# Tuning a minibinder against a RidA family protein

The target is a RidA family protein from the bacterial candidate phyla.

Target sequence: MYKKIILYIIMTTKITAIYPKNAAKPAAPYSPAVQAGNTFYFSGQVALTPNGEFKNETLDTELTQIFTNIEILLSAGNLTKKNIAKVTIYLKDLQDYNAVNIRYAEFLGDITPPARSCFEVAKLPLDAKVEIEIIAVI

Starting minibinder: MKYSAYARTPEARRYRRLARRLAREFIPYARRNAGRGSTITLLYRFLARELKRRGIRPGNASNLIYEEAKRAYERLMRQ

Co-folded model of the target and the binder:
Amino acid sequence: MYKKIILYIIMTTKITAIYPKNAAKPAAPYSPAVQAGNTFYFSGQVALTPNGEFKNETLDTELTQIFTNIEILLSAGNLTKKNIAKVTIYLKDLQDYNAVNIRYAEFLGDITPPARSCFEVAKLPLDAKVEIEIIAVI
Amino acid sequence: MKYSAYARTPEARRYRRLARRLAREFIPYARRNAGRGSTITLLYRFLARELKRRGIRPGNASNLIYEEAKRAYERLMRQ
Repeated sequence: MYKKIILYIIMTTKITAIYPKNAAKPAAPYSPAVQAGNTFYFSGQVALTPNGEFKNETLDTELTQIFTNIEILLSAGNLTKKNIAKVTIYLKDLQDYNAVNIRYAEFLGDITPPARSCFEVAKLPLDAKVEIEIIAVI
Repeated sequence: MKYSAYARTPEARRYRRLARRLAREFIPYARRNAGRGSTITLLYRFLARELKRRGIRPGNASNLIYEEAKRAYERLMRQ
């Protein structure tokens, strides 16, 4: 009896929202990030600054802002890039694949690359060229 | 500009030459870093460093440089 009760208590996982001070406020029903046990789920990032400016002049300006946003989210969860387990990259145009990979490798540095999906989509919010979503673990 | 049009420009020809030089420079880098990732991971990491140092940002040029550097490296390794 105690074993089953303890197992039920251990298996109940609280989901906690994380709201970074220096991130764009959600404009729709989502949290910037949530923690569920040892796993962190982050909303997909487009090149919005905390003030709501969309930094879309070039592919490089979008990627730079997106990676800045991701670092803010990781820091808010007391995480680093080493905690990233999965990355999903959504592209408006797969012709950008290798250019994105080079900038992505710059972001990762020497860490072991996370698991990844990358694919082309019909449309992204704000007509963005790129959106990037991560999952992290402690 | 579409990548297919870019690939025919004089700039693209210059960057193909750079990519071939970088492919040769990649050989000792890959040796020093054996076991720290796949060859493709190491190539992207190497090119990320080298292109950033040269001020070449993500776009048609970086796409072209990767394609040519990979092709050139594979050819060198067959010799």

Every structure and outcome here comes from prediction, and no binding was measured.

## 1. A30L+R49Q

Neither Ala30, in the binder's second helix, nor Arg49, in its third, made steady contact with the target. Mutating both left the prediction essentially unchanged, so the starting design remained the parent, the best design so far. Leu30 and Gln49 also stayed clear of the interface, although the binder's Arg45 lost its salt bridge to target Asp110.

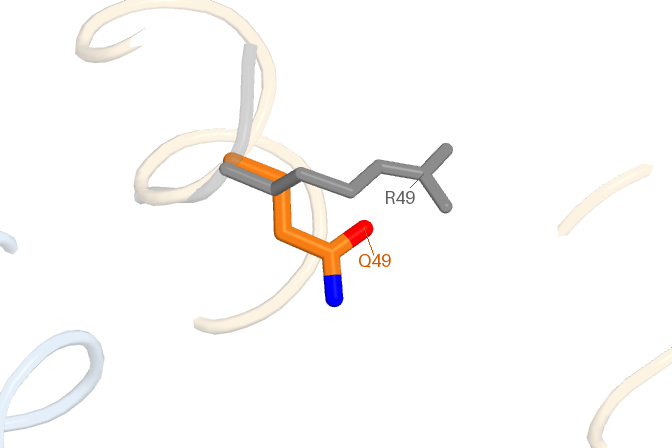
Close-up of R49Q, with the old side chain in gray and the new one in orange; target residues, blue in these views, are too distant to appear. The close-ups each come from a single predicted structure, whose polar contacts are dashed; the text counts only contacts that most of the models share.

## 2. L51S+K52P+Y66V

In the binder's third helix, Leu51 packed against target Ile102 and Lys52 formed a salt bridge with target Glu106. Tyr66, in the fourth helix, rested on target Asn98.

The result was a large predicted loss, and the variant could not be placed reliably on the target. Serine gives up a hydrophobic surface, while proline removes a charge and tends to disrupt helices. Either could have hurt, but their effects cannot be separated from that of Val66.

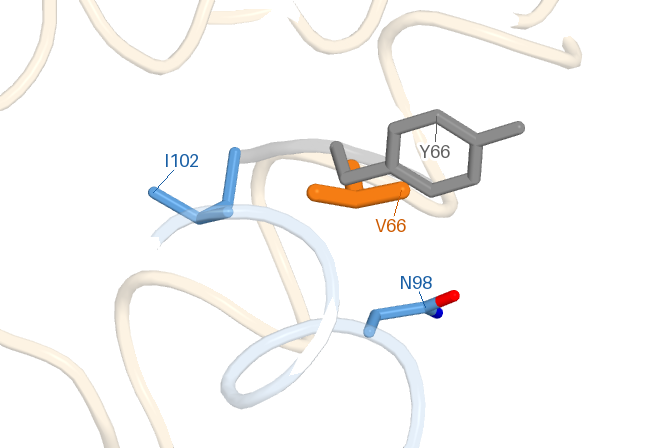
Y66V, shown with target Asn98 and Ile102.

## 3. Y66A

This variant changed only the binder's Tyr66, trimming the ring that lay against target Asn98 to a methyl group. It brought a predicted gain and became the parent.

Ala66 still touched Asn98 and now reached target Ile102 too, though the binder's Tyr44 lost a hydrogen bond to target Asn101. A small side chain probably let the fourth helix settle more snugly against the target helix.

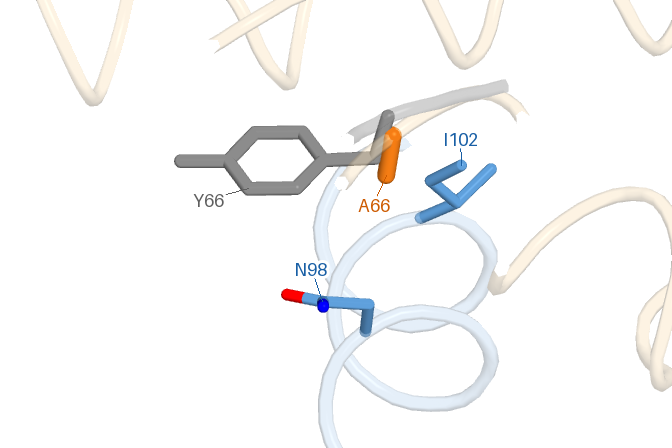
Y66A beside target Asn98 and Ile102.

## 4. R57T

Arg57, in the loop between the binder's third and fourth helices, formed salt bridges with target Asp60 and Glu106, while lying near the like charge of target Arg103. Replacing it with threonine gave a predicted loss.

Thr57 kept contact with Asp60 but could make neither salt bridge. In this parent, attraction to the two acidic residues apparently outweighed any repulsion from Arg103.

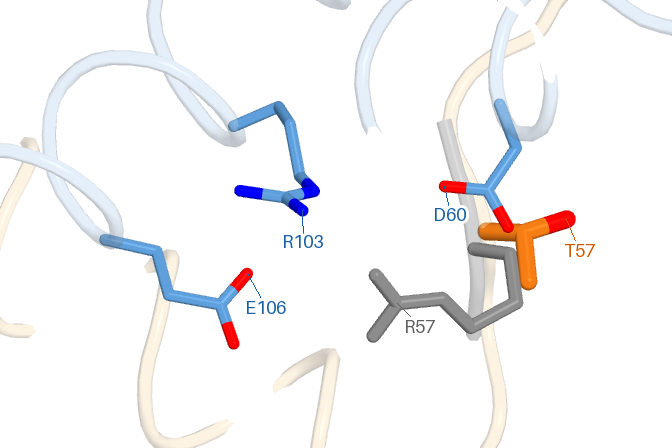
R57T with target Asp60, Arg103 and Glu106.

## 5. L51I+K70R

The binder's Leu51 lay against target Ile102, and Lys70, in the fourth helix, only grazed target Asn98. Both mutations preserved the residue's general chemistry, yet together they caused a large predicted loss.

No reliable binding arrangement emerged, so there were no new contacts to explain it. Isoleucine branches closer to the backbone than leucine and may have fitted poorly in the helix, but Arg70 could also have been responsible.

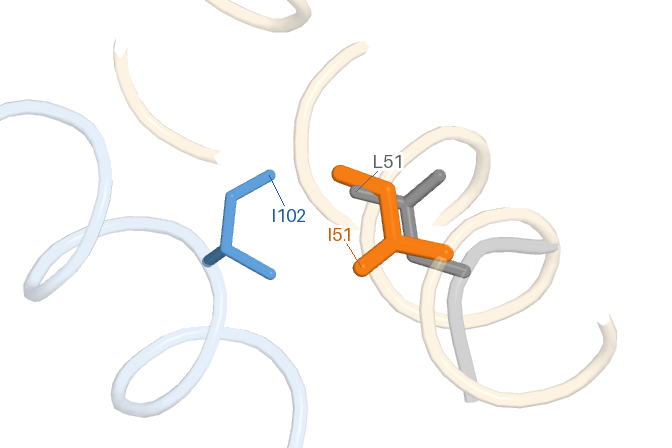
L51I next to target Ile102.

## 6. R45K+E67D

Arg45, in the binder's third helix, packed against target Asp110, formed a salt bridge with it and hydrogen-bonded to the backbone of target Gly109. The binder's Glu67 just brushed target Asn98. A predicted loss followed, and the parent stayed.

Lys45 retained only the salt bridge, while Asp67 remained marginal. The binder's Tyr44 regained its bond to target Asn101, but several contacts with target Ala105 and Glu106 disappeared. Arginine's broad guanidinium group may suit this target loop better than lysine's single amine, though R45K was not tested alone.

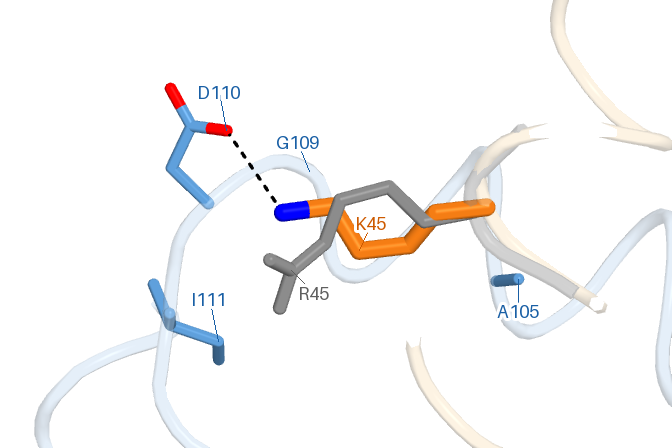
R45K with target Ala105, Gly109, Asp110 and Ile111.

## 7. R57Q+N63I

Alongside the binder's salt-bridging Arg57, this variant changed Asn63 in the fourth helix, which hydrogen-bonded to the backbone of target Gln95, Asn98 and Ala99. The predicted loss was large, with no dependable placement on the target.

Glutamine lacks arginine's charge, and isoleucine's side chain cannot make hydrogen bonds. Removing two polar anchors at once was probably too costly.

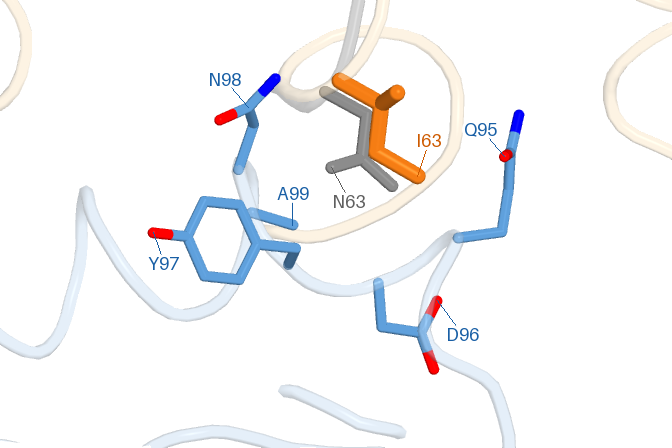
N63I against the target stretch from Gln95 to Ala99.

## 8. R49Q+K52R+P58A

The binder's Arg49 had no steady partner, Lys52 paired with target Glu106, and Pro58, in the loop, packed against target Leu59, Asp60, Leu63 and Arg103. Together the mutations produced a predicted gain, and all three were carried forward.

Gln49 stayed off the target and Arg52 kept the salt bridge. Ala58 touched only Leu59 and Asp60 but added a backbone hydrogen bond to Asp60. Unlike proline, alanine has a backbone NH to donate, which offers a plausible explanation, although no mutation was isolated.

Elsewhere, the binder's Arg36 paired with target Asp110, and Tyr44 recovered its bond to target Asn101. Its Arg57 moved away from both Arg103 and Glu106 on the target.

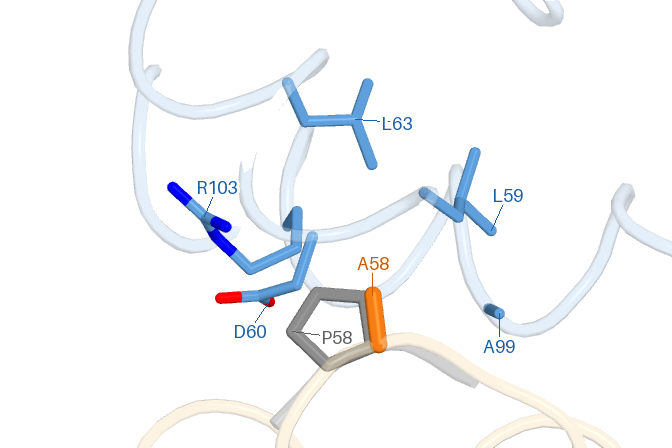
P58A with target Leu59, Asp60, Leu63, Ala99 and Arg103.

## 9. A58S+L64V

The binder's Ala58 sat against target Leu59 and Asp60, whereas Leu64, in the fourth helix, had no steady target contact. This pair came out as a predicted loss.

Neither new residue held a contact, so the backbone bond to Asp60 was gone, and the binder's Arg57 was again near target Arg103. Serine may have been too polar beside Leu59, or Val64 may have shifted the loop by altering the binder's own packing.

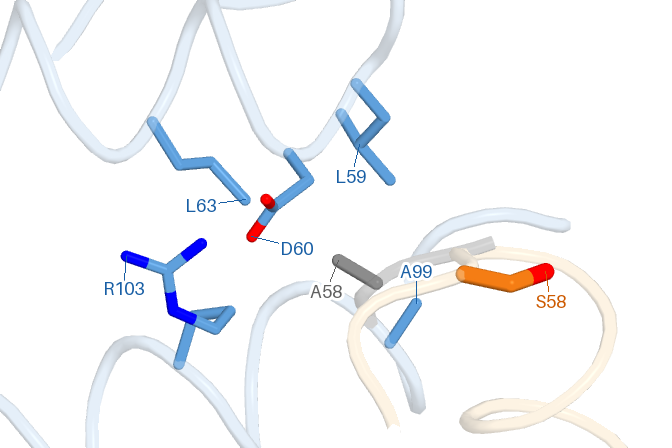
A58S with target Leu59, Asp60, Leu63, Ala99 and Arg103.

## 10. E67S

Glu67, in the binder's fourth helix, made only glancing contact with target Asn98. Serine made no appreciable difference to the prediction and was not adopted.

Ser67 was equally peripheral, while the binder's Ser62 picked up contact with target Ala99. The negative charge at position 67 seemed to contribute little.

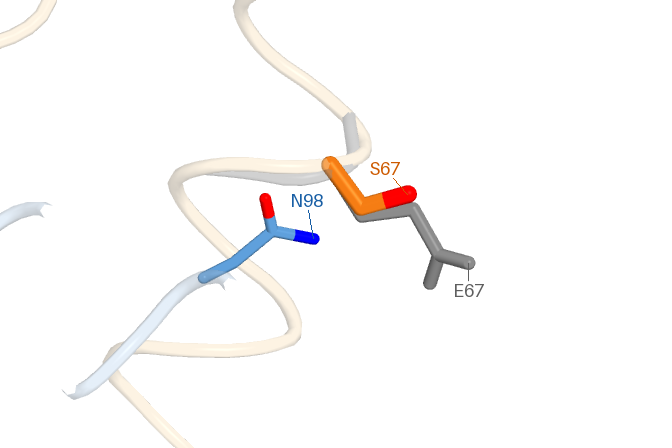
E67S near target Asn98.

## 11. E67A+K70H

In this parent, the binder's Lys70 hydrogen-bonded to target Asn98, which Glu67 merely skimmed. Changing both led to a predicted loss.

Ala67 stayed at the margin, and His70 lost touch with the target. The bond from the binder's Tyr44 to target Asn101 also went. Since position 67 had tolerated serine, the likelier cause was histidine lacking lysine's reach, but that remains an inference.

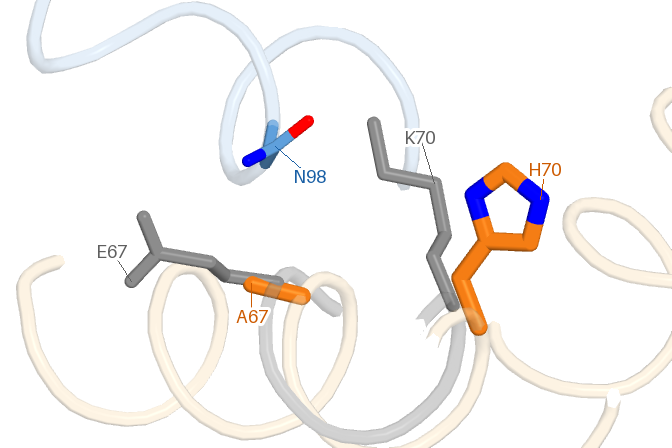
E67A+K70H around target Asn98.

## 12. A66H

The binder's Ala66 nestled against target Asn98 and Ile102. Putting histidine there resulted in a large predicted loss.

His66 touched only Asn98, as tyrosine had, and a new bond from the binder's Arg45 to the backbone of target Ile111 did not compensate. A ring here probably kept the helices from packing closely, although the contacts alone do not explain the size of the loss.

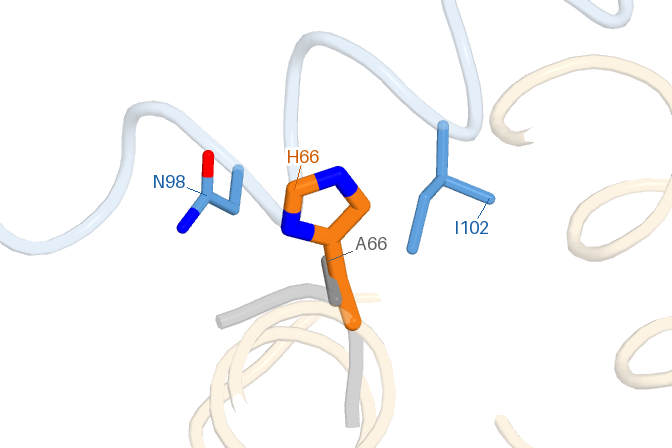
A66H with target Asn98 and Ile102.

## 13. A30L+I40D

Ala30 and Ile40, in the binder's second and third helices, both lacked steady target contacts. The variant delivered a predicted gain and took over as the parent.

Neither new side chain engaged the target. However, the binder's Leu47 now packed on target Ile102, and its Asn63 gained a hydrogen bond to target Asp96. The binder's Arg36 lost target Asp110, and Ala66 lost Ile102.

The benefit was presumably indirect, through the binder's fold or charge. A30L had appeared in the neutral first variant, which hints at Asp40, but the different background leaves the credit unsettled.

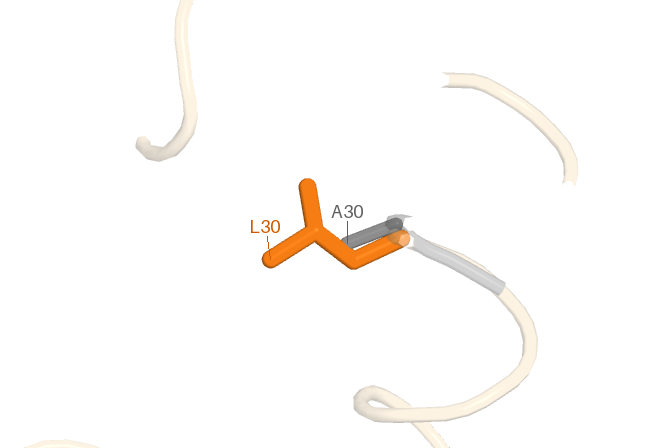
A30L, with no target residue near enough to be drawn.

## 14. G59V+S62L

Gly59, in the binder's loop, lightly touched target Leu59 and Ala99, and Ser62, in the fourth helix, packed on Ala99. Enlarging both gave a predicted loss.

Val59 packed on target Leu59, and Leu62 reached both Ala99 and Ile102. But the binder's Ala58 lost its Leu59 contact and its backbone bond to target Asp60, while Leu47 lost Ile102. The added bulk seems to have displaced more useful interactions.

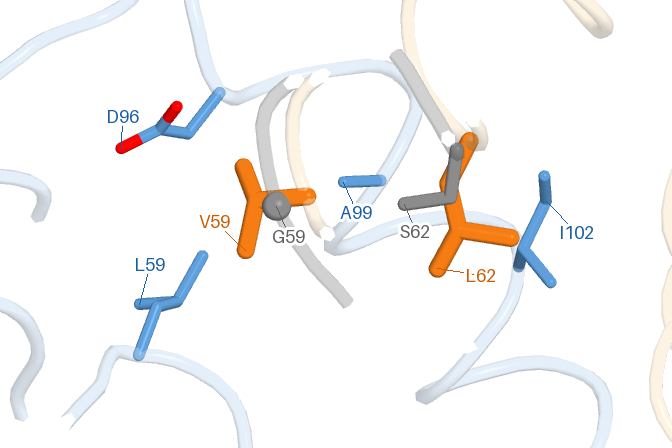
G59V+S62L with target Leu59, Asp96, Ala99 and Ile102.

## 15. A58L

The binder's Ala58 packed against target Leu59 and Asp60 and bonded to Asp60 through its backbone. With leucine in its place, the predicted loss was large.

Leu58 touched target Asp60, Ala99, Ile102 and Arg103, but gave up Leu59 and the hydrogen bond. The binder's Arg57 also lost Asp60, and its Arg52 ended up near the like-charged Arg103. The longer side chain probably pushed the loop out of position, so broader contact did not mean a better fit.

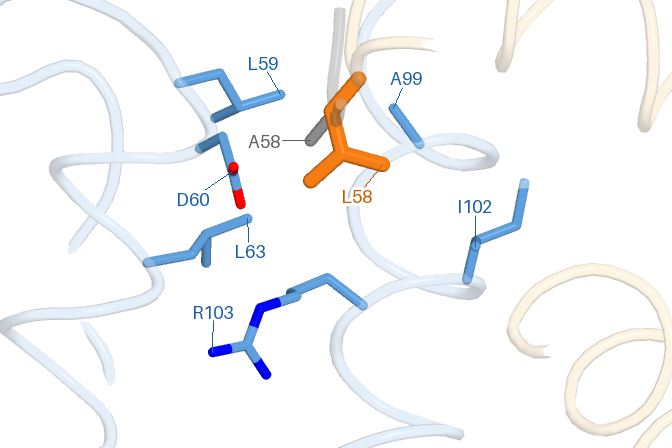
A58L among target Leu59, Asp60, Leu63, Ala99, Ile102 and Arg103.

## 16. A58F+S62V+N63Q

Here the binder's Ala58 held target Leu59 and Asp60, Ser62 touched target Ala99, and Asn63 bonded to target Asp96 and the surrounding backbone. Making all three larger ended in a large predicted loss.

Phe58 made no steady contact, while Val62 added target Ile102. Gln63 preserved the backbone bonds but lost Asp96. The trouble with leucine makes Phe58 a suspect, though the other mutations may have contributed.

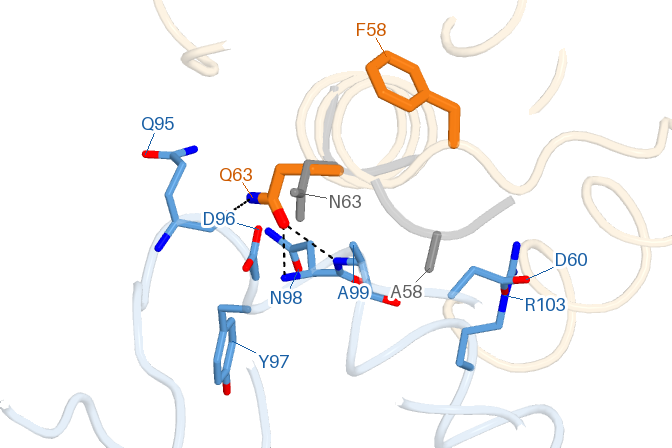
A58F+N63Q with target Asp60, Gln95 through Ala99, and Arg103.

## 17. N63M

The binder's Asn63 hydrogen-bonded to target Asp96 and to the backbone of Gln95, Asn98 and Ala99. Methionine alone was enough to cause a large predicted loss.

Met63 merely packed against Gln95, with none of those bonds. The binder's Tyr44 also lost its bond to target Asn101, and Leu47 lost target Ile102. Asparagine's short amide apparently helped position the wider interface, which a hydrophobic chain could not do.

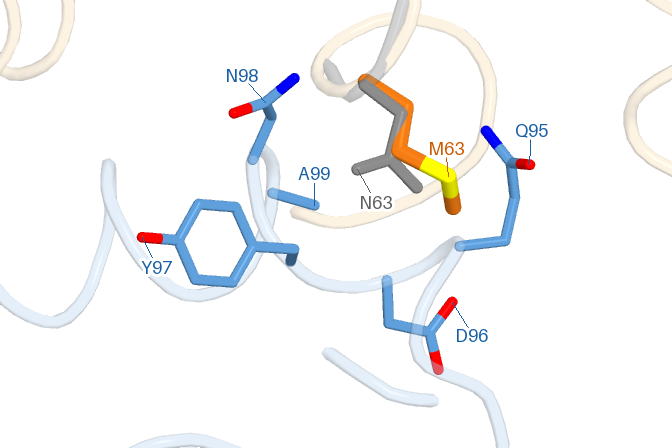
N63M beside target residues Gln95 through Ala99.

## What this target wants from a binder

The best design was variant 13, carrying A30L+I40D+R49Q+K52R+P58A+Y66A. It showed a large predicted gain over the start, with a confidently modelled interface.

Final sequence: MKYSAYARTPEARRYRRLARRLAREFIPYLRRNAGRGSTDTLLYRFLAQELRRRGIRAGNASNLIAEEAKRAYERLMRQ

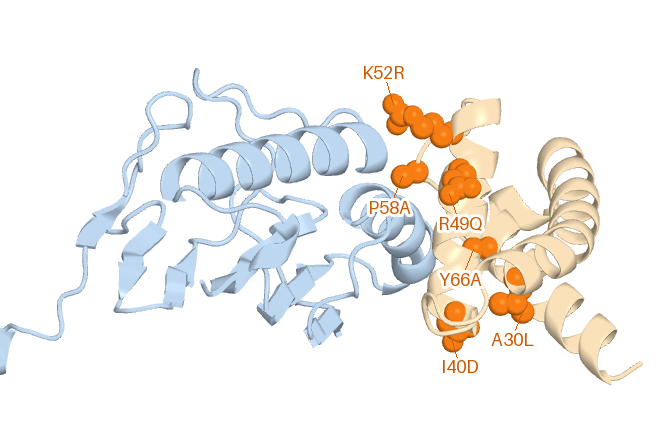
The final complex, with the target in pale blue, the binder in pale orange and side chains that differ from the start as orange spheres.

The predictions favor a close fit along the target helix from Gln95 to Glu106. At binder position 63, they favor asparagine, bonding to that helix's backbone and Asp96. The binder's Tyr44 adds hydrogen bonds to target Asn98 and Asn101, and joins Leu47 and Ala48 in covering the hydrophobic Ile102.

Small residues are favored where the chains come close: alanine at binder position 66 against target Asn98, and alanine at 58, with its backbone bond to target Asp60. The binder's Gly59 and Ser62 also fared better than a bulkier pair.

Around the edges, the predictions favor long, basic side chains, with the binder's Arg45 at the backbone of target Gly109, Arg52 at Glu106 and Arg57 at Asp60. Binder position 67 looks more forgiving.

The changes to avoid, on these predictions, are bulk at binder positions 58 and 66, a hydrophobic residue at 63, and loss of the charge at 57. The binder's Leu51 and Lys70 also deserve caution, since every variant that changed either was a predicted loss, though neither was mutated alone.